# An antibody Fv against a Bacteroidales DUF3791 protein

## The starting interface

The starting design is an antibody Fv modelled against a DUF3791 domain-containing protein from Bacteroidales. Every structure and outcome here is computed, and none is measured.

Target sequence: MNGNPLINETLLQMKYARVISLLAQRLGISDENAMAVFYNSKTYCNLNDLRNGLQNMSDAFLVDEIIQESSAPDARHRE

Starting design: VH: EVTLKESGPALVKPTQTLTLTCTFSGFSLSTNGMLLGWIRQPPGKALEWLANIWIEDIKVYNPSLKNRLTISKDTSKNQVVLTMTNMDPVDTATYYCARLFQFTLDVWGQGTMVTVSS VL: DIQMTQSPSSLSASVGDRVTITCLASEDISGKLAWYQQKPGKAPKLLIYAADNLQSGVPSRFSGSGSGTDYTLTISSLQPEDFATYYCQQYYIMPLTFGGGTKVEIK

Numbering is sequential along each chain. The Fv spans two stretches of the target. At the first, light-chain Tyr92, Ile93 and Met94 cover target Gln25 to Gly28, while heavy-chain Ile58 and Val60 meet target Ile29 and Gly28. At the second, heavy-chain CDR-H1 and CDR-H3 lie along a helix end around target Ser71, and light-chain Lys32 forms a salt bridge with target Asp64. Heavy-chain Trp54 and Phe103 each touch both stretches.

## CDR-H2, CDR-L3 and their neighbours

Round 1 makes heavy-chain Trp54→Met and Ile55→Tyr, and the variant ranks lower than the start. Trp54 rests against target Leu27, Val37 and Ser70, whereas Ile55 has no lasting contact. The variant cannot be placed reliably, so losing the broad indole surface is a plausible but unproven cause.

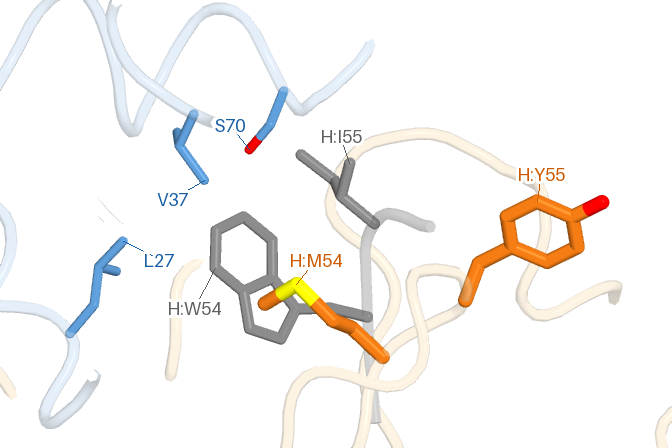
Heavy-chain Trp54→Met and Ile55→Tyr near target Leu27, Val37 and Ser70, with old side chains gray, new ones orange and target residues blue. These views use one predicted model apiece and draw its polar contacts as dashes; some don't hold up in repeat predictions, and the text doesn't count them.

In round 2, heavy-chain Asn32→Arg and light-chain Met94→Asp weaken the modelled interaction. Asn32 only grazes target Ala72 and Pro73, but Met94 lies against target Leu27 and Gly28 and shares a backbone hydrogen bond with target Arg26. The new contacts are uncertain.

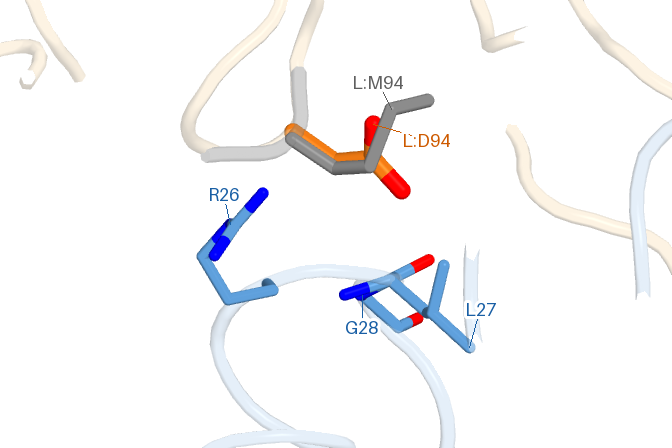
Light-chain Met94→Asp, overlaid on the earlier pose, with target Arg26, Leu27 and Gly28.

Round 3 combines heavy-chain Gly33→Asn with light-chain Ser30→Asp and Tyr91→Gly, and ranks about level, so the start remains the current lead. Asn33 adds a faint touch on target Glu69, as Gly91 does on target Arg26. These may be offset by repulsion, since light-chain Asp30 sits near target Asp64 and light-chain Lys32 near target Arg26. Heavy-chain Gln102 also loses its packing against target Ser71.

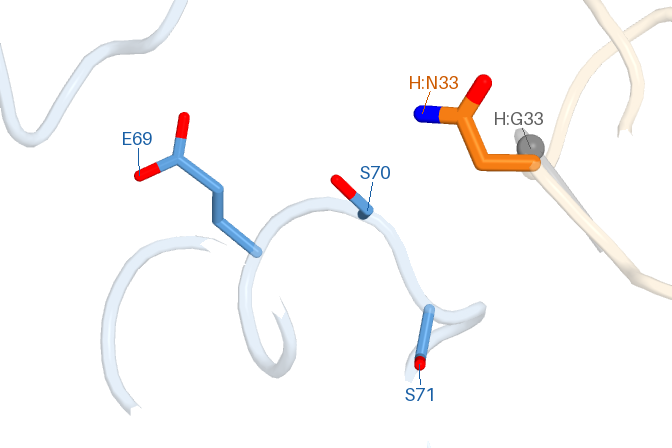
Heavy-chain Gly33→Asn beside target Glu69, Ser70 and Ser71.

Heavy-chain Asn32→Asp, Trp54→Phe and Ile55→Val make the round 4 variant inferior by the score. No dependable pose emerges. Only Trp54 among these has substantial contacts to lose, which suggests that a smaller aromatic ring may not suffice.

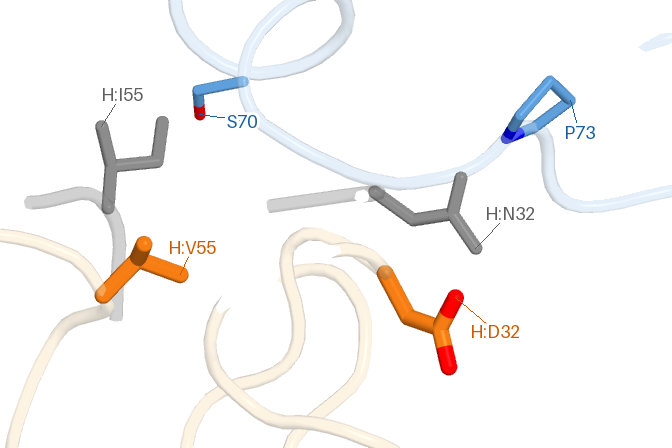
Heavy-chain Asn32→Asp and Ile55→Val with target Ser70 and Pro73.

Round 5 tests light-chain Met94→Asp alone, and the design is less likely to bind, by the model. This substitution could therefore account for round 2. Although the new pose is unresolved, a carboxylate probably fits poorly where methionine covers nonpolar target Leu27, because burying a charge strips away its water.

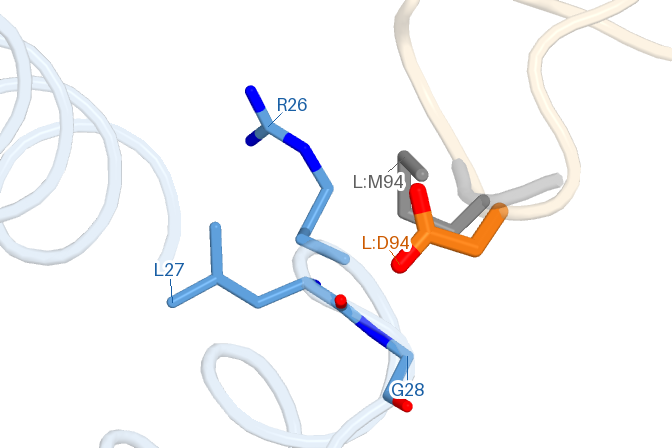
Light-chain Met94→Asp superimposed on the earlier pose, beside target Arg26, Leu27 and Gly28.

Round 6 brings heavy-chain Val60→Ile and Asp106→Glu with light-chain Tyr92→Trp, a set predicted to destabilize the complex. Beforehand, Val60 touches target Gly28, Tyr92 lies against target Arg26, and Asp106 has no regular partner. The larger side chains may crowd the site, but the prediction is too uncertain to show it.

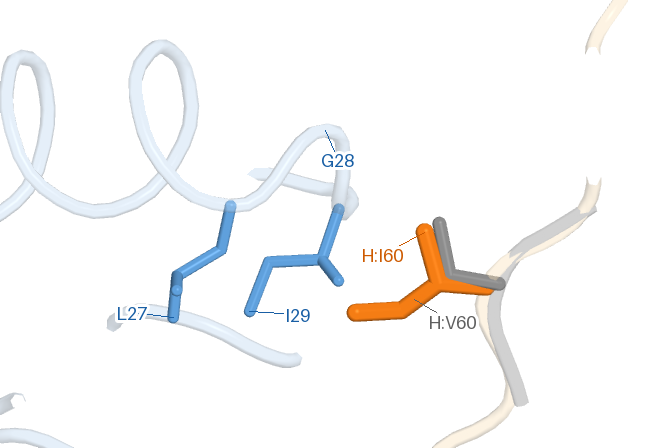
Heavy-chain Val60→Ile near target Leu27, Gly28 and Ile29.

With heavy-chain Trp54→Leu and Ile55→Tyr, round 7 ranks lower, and the start stays in place. The variant has no trustworthy pose. Leucine, like methionine and phenylalanine, may be too small to span target Leu27, Val37 and Ser70, although position 55 changes in each of these rounds too.

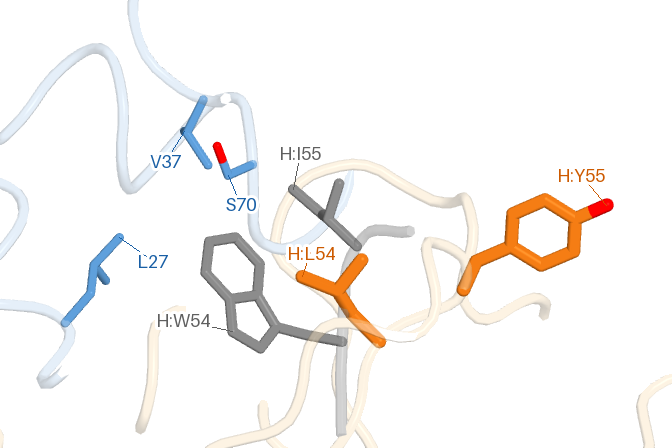
Heavy-chain Trp54→Leu and Ile55→Tyr, overlaid on the earlier pose, with target Leu27, Val37 and Ser70.

## CDR-H3 and the loops along the target helix

Round 8 introduces heavy-chain Leu35→Ile and Phe103→Leu, and the modelled interaction gets stronger. Both enter the current lead. Leu103 keeps phenylalanine's contacts with target Leu27 and Ile67, while heavy-chain position 35 and Gln102 stop packing against target Ser71. Leucine may fit this hydrophobic patch more easily, but the contacts show no clear gain and neither substitution is isolated.

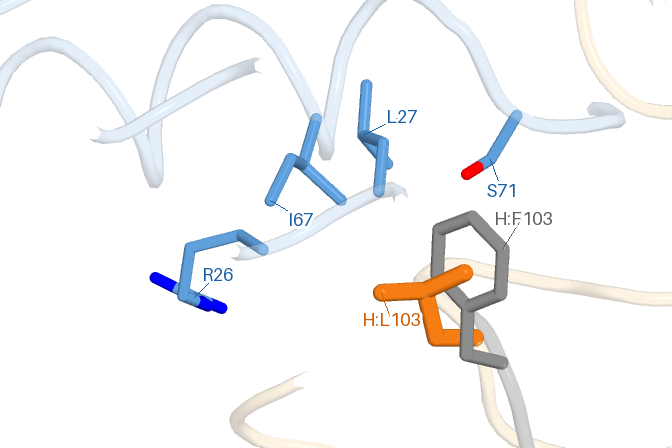
Heavy-chain Phe103→Leu among target Arg26, Leu27, Ile67 and Ser71.

Heavy-chain Leu103→Phe and light-chain Tyr92→Asp leave round 9 far inferior by the score. The new contacts cannot be assigned. Aspartate might seem a natural partner for target Arg26, but it lacks the ring that tyrosine lays against that residue. Restoring phenylalanine beside target Leu27 and Ile67 may add to the cost.

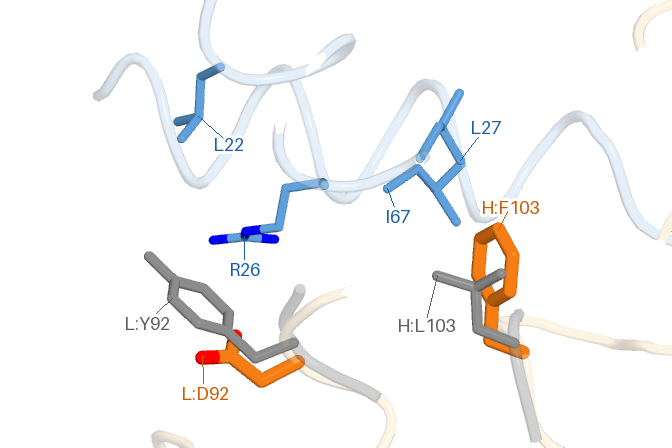
Heavy-chain Leu103→Phe and light-chain Tyr92→Asp with target Leu22, Arg26, Leu27 and Ile67.

In round 10, heavy-chain Met34→Val leaves the ranking essentially unchanged and is not kept. Glancing contact with target Ser70 and Ala72 gives way to a similar touch on Ser71, suggesting a marginal position. A new hydrogen bond between light-chain Gln55 and target Arg78 brings no evident benefit.

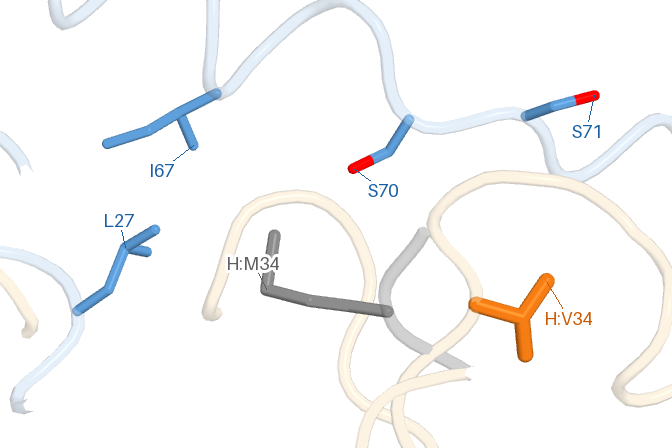
Heavy-chain Met34→Val near target Leu27, Ile67, Ser70 and Ser71.

Round 11 pairs heavy-chain Asn32→Thr with light-chain Lys32→Leu, and the model finds binding much less likely. The asparagine merely brushes target Ser70 and Ser71, while the lysine pairs with target Asp64. Leucine cannot form that salt bridge, which is the likelier explanation, though the variant's placement is unclear.

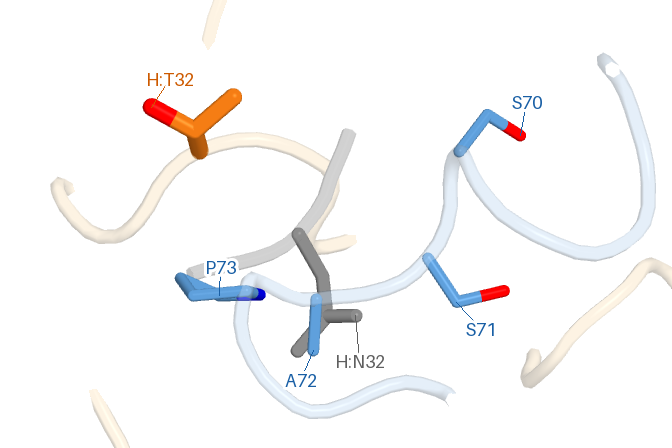
Heavy-chain Asn32→Thr beside target Ser70, Ser71, Ala72 and Pro73.

## The CDR-H1 edge

Round 12 makes heavy-chain Thr31→Asp and Gly33→Asn with light-chain Tyr91→Gly, and the variant ranks higher, becoming the current lead. The pose shifts: Asn33 settles against target Ser70, which glycine only skimmed, and light-chain Ile93 regains contact with target Arg26. Asp31 loses threonine's slight touch on target Pro73, and Gly91 has no consistent contact. Round 3 includes the same substitutions at 33 and 91 without a gain, so Asp31, the absence of light-chain Asp30 or the round 8 changes may matter.

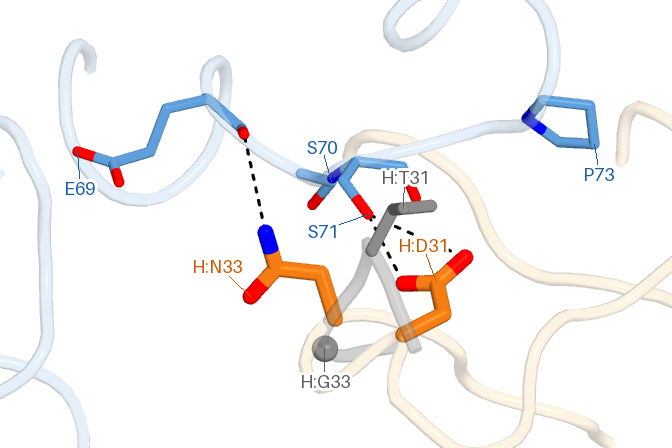
Heavy-chain Gly33→Asn and Thr31→Asp with target Glu69, Ser70, Ser71 and Pro73.

Heavy-chain Asn32→Lys, alone in round 13, is predicted to stabilize the complex and is carried forward. Neither side chain holds a target contact, so the contacts do not explain the result.

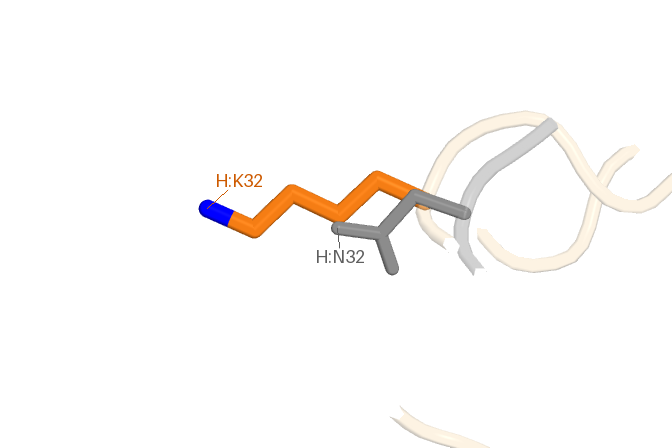
Heavy-chain Asn32→Lys, with no target residue close enough to draw.

## CDR-L3 and CDR-H3 around target Arg26 and Leu27

In round 14, heavy-chain Leu103→Phe and light-chain Tyr92→Gln make the modelled interaction far weaker. Gln92 retains the backbone hydrogen bond and packing with target Arg26, and Phe103 reaches target Ile67 as well as Leu27. Light-chain Met94 loses target Gly28, but that hardly explains so large a drop. As in round 9, the effects of positions 92 and 103 cannot be separated.

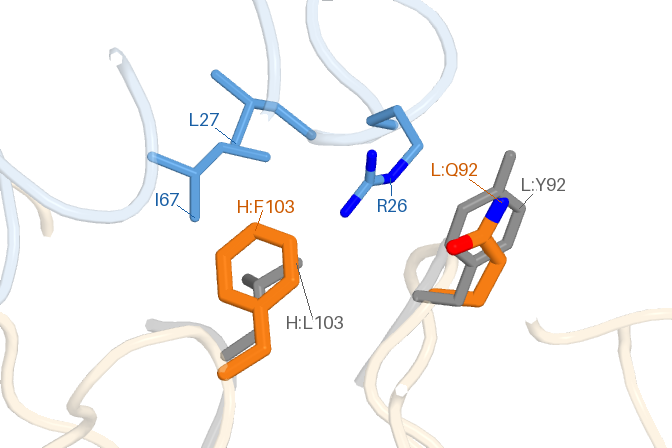
Heavy-chain Leu103→Phe and light-chain Tyr92→Gln with target Arg26, Leu27 and Ile67.

Round 15 carries heavy-chain Asn33→Ser and Arg99→Leu with light-chain Met94→Ser, and is inferior by the score. Ser33 rests on target Ser70, and position 99 has no stable contact either way. Ser94 keeps the backbone bond to target Arg26 and still meets Leu27, but loses Gly28. The pose shifts, and heavy-chain Phe101 leaves target Ser71. Serine may be too small and polar to replace methionine, though the other substitutions could contribute.

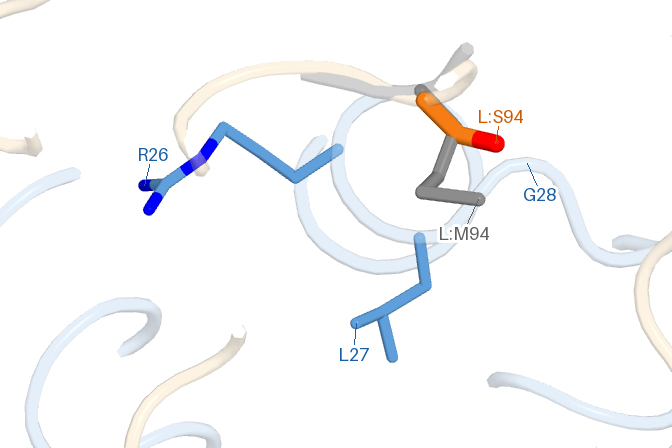
Light-chain Met94→Ser beside target Arg26, Leu27 and Gly28.

Heavy-chain Phe101→Trp and light-chain Met94→His rank lower in round 16, leaving the current lead unchanged. Both keep their packing and hydrogen-bond to the target backbone, Trp101 at Ala72 and His94 at Arg26 and Leu27. However, heavy-chain Leu103 loses target Leu27 and light-chain Ile93 loses target Gln25. The bulkier rings may gain polar contacts at their neighbours' expense.

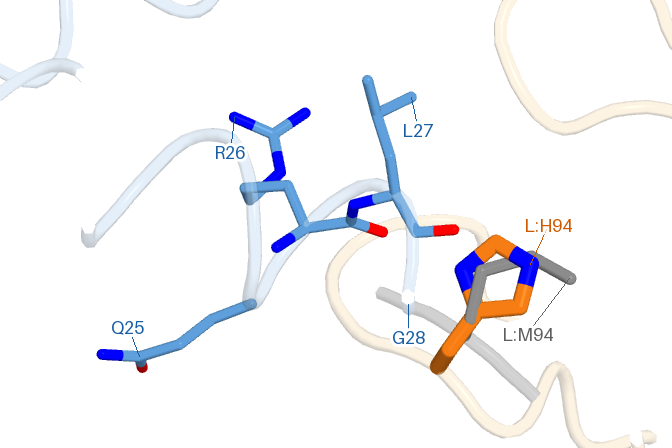
Light-chain Met94→His with target Gln25, Arg26, Leu27 and Gly28.

## The heavy-chain periphery

Round 17 makes heavy-chain Met34→Val and Glu56→Thr, and the variant is superior by the score, so both are kept. Neither position steadily touches the target before or after. Nearby, heavy-chain Asn33 gains a hydrogen bond to the backbone of target Glu69, while heavy-chain Phe101 loses target Ser71. The effect seems indirect. Val34 is neutral in round 10, which points tentatively to Thr56 or to the changed surroundings.

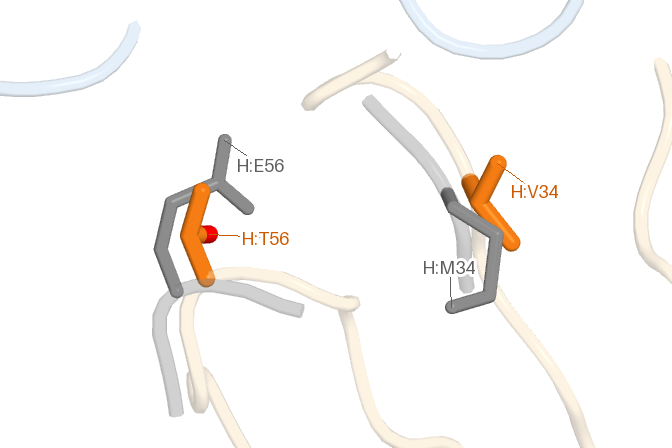
Heavy-chain Met34→Val and Glu56→Thr, with no target residue near enough to show.

## The whole interface

The round 17 design is the best overall and ranks far higher than the start, with a moderately confident predicted interface. It carries heavy-chain Asp31, Lys32, Asn33, Val34, Ile35, Thr56 and Leu103, plus light-chain Gly91.

Final design: VH: EVTLKESGPALVKPTQTLTLTCTFSGFSLSDKNVILGWIRQPPGKALEWLANIWITDIKVYNPSLKNRLTISKDTSKNQVVLTMTNMDPVDTATYYCARLFQLTLDVWGQGTMVTVSS VL: DIQMTQSPSSLSASVGDRVTITCLASEDISGKLAWYQQKPGKAPKLLIYAADNLQSGVPSRFSGSGSGTDYTLTISSLQPEDFATYYCQQGYIMPLTFGGGTKVEIK

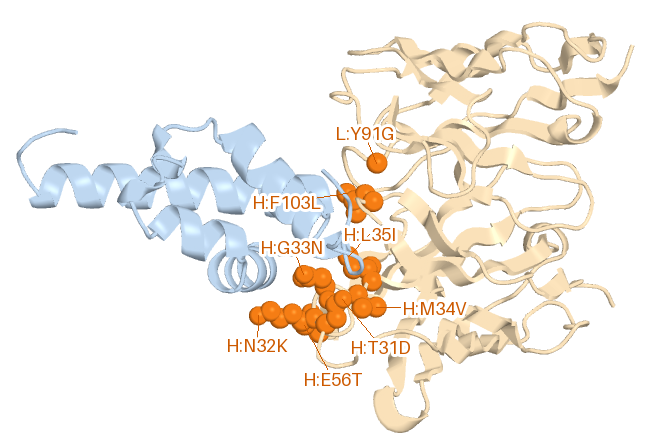
The final complex, with the target pale blue, the binder pale orange and side chains that differ from the start as orange spheres.

The predictions favor nonpolar cover around target Leu27: a broad tryptophan at heavy-chain 54, leucine at heavy-chain 103 and methionine at light-chain 94, with heavy-chain Ile58 and Val60 on the adjoining target loop. They also favor light-chain Tyr92 against target Arg26 and a positive light-chain Lys32 opposite target Asp64. At the helix end, polar heavy-chain Asn33 and Gln102 supply packing and hydrogen bonds around target Gln68 to Ser71. Most of these preferences are inferred from combined substitutions.

By the model, the clearest thing to avoid is aspartate at light-chain 94. Shrinking heavy-chain Trp54, restoring heavy-chain Phe103, replacing light-chain Tyr92 and removing the salt bridge also accompany lower ranks. The predictions favor preserving this core and varying the CDR-H1 edge.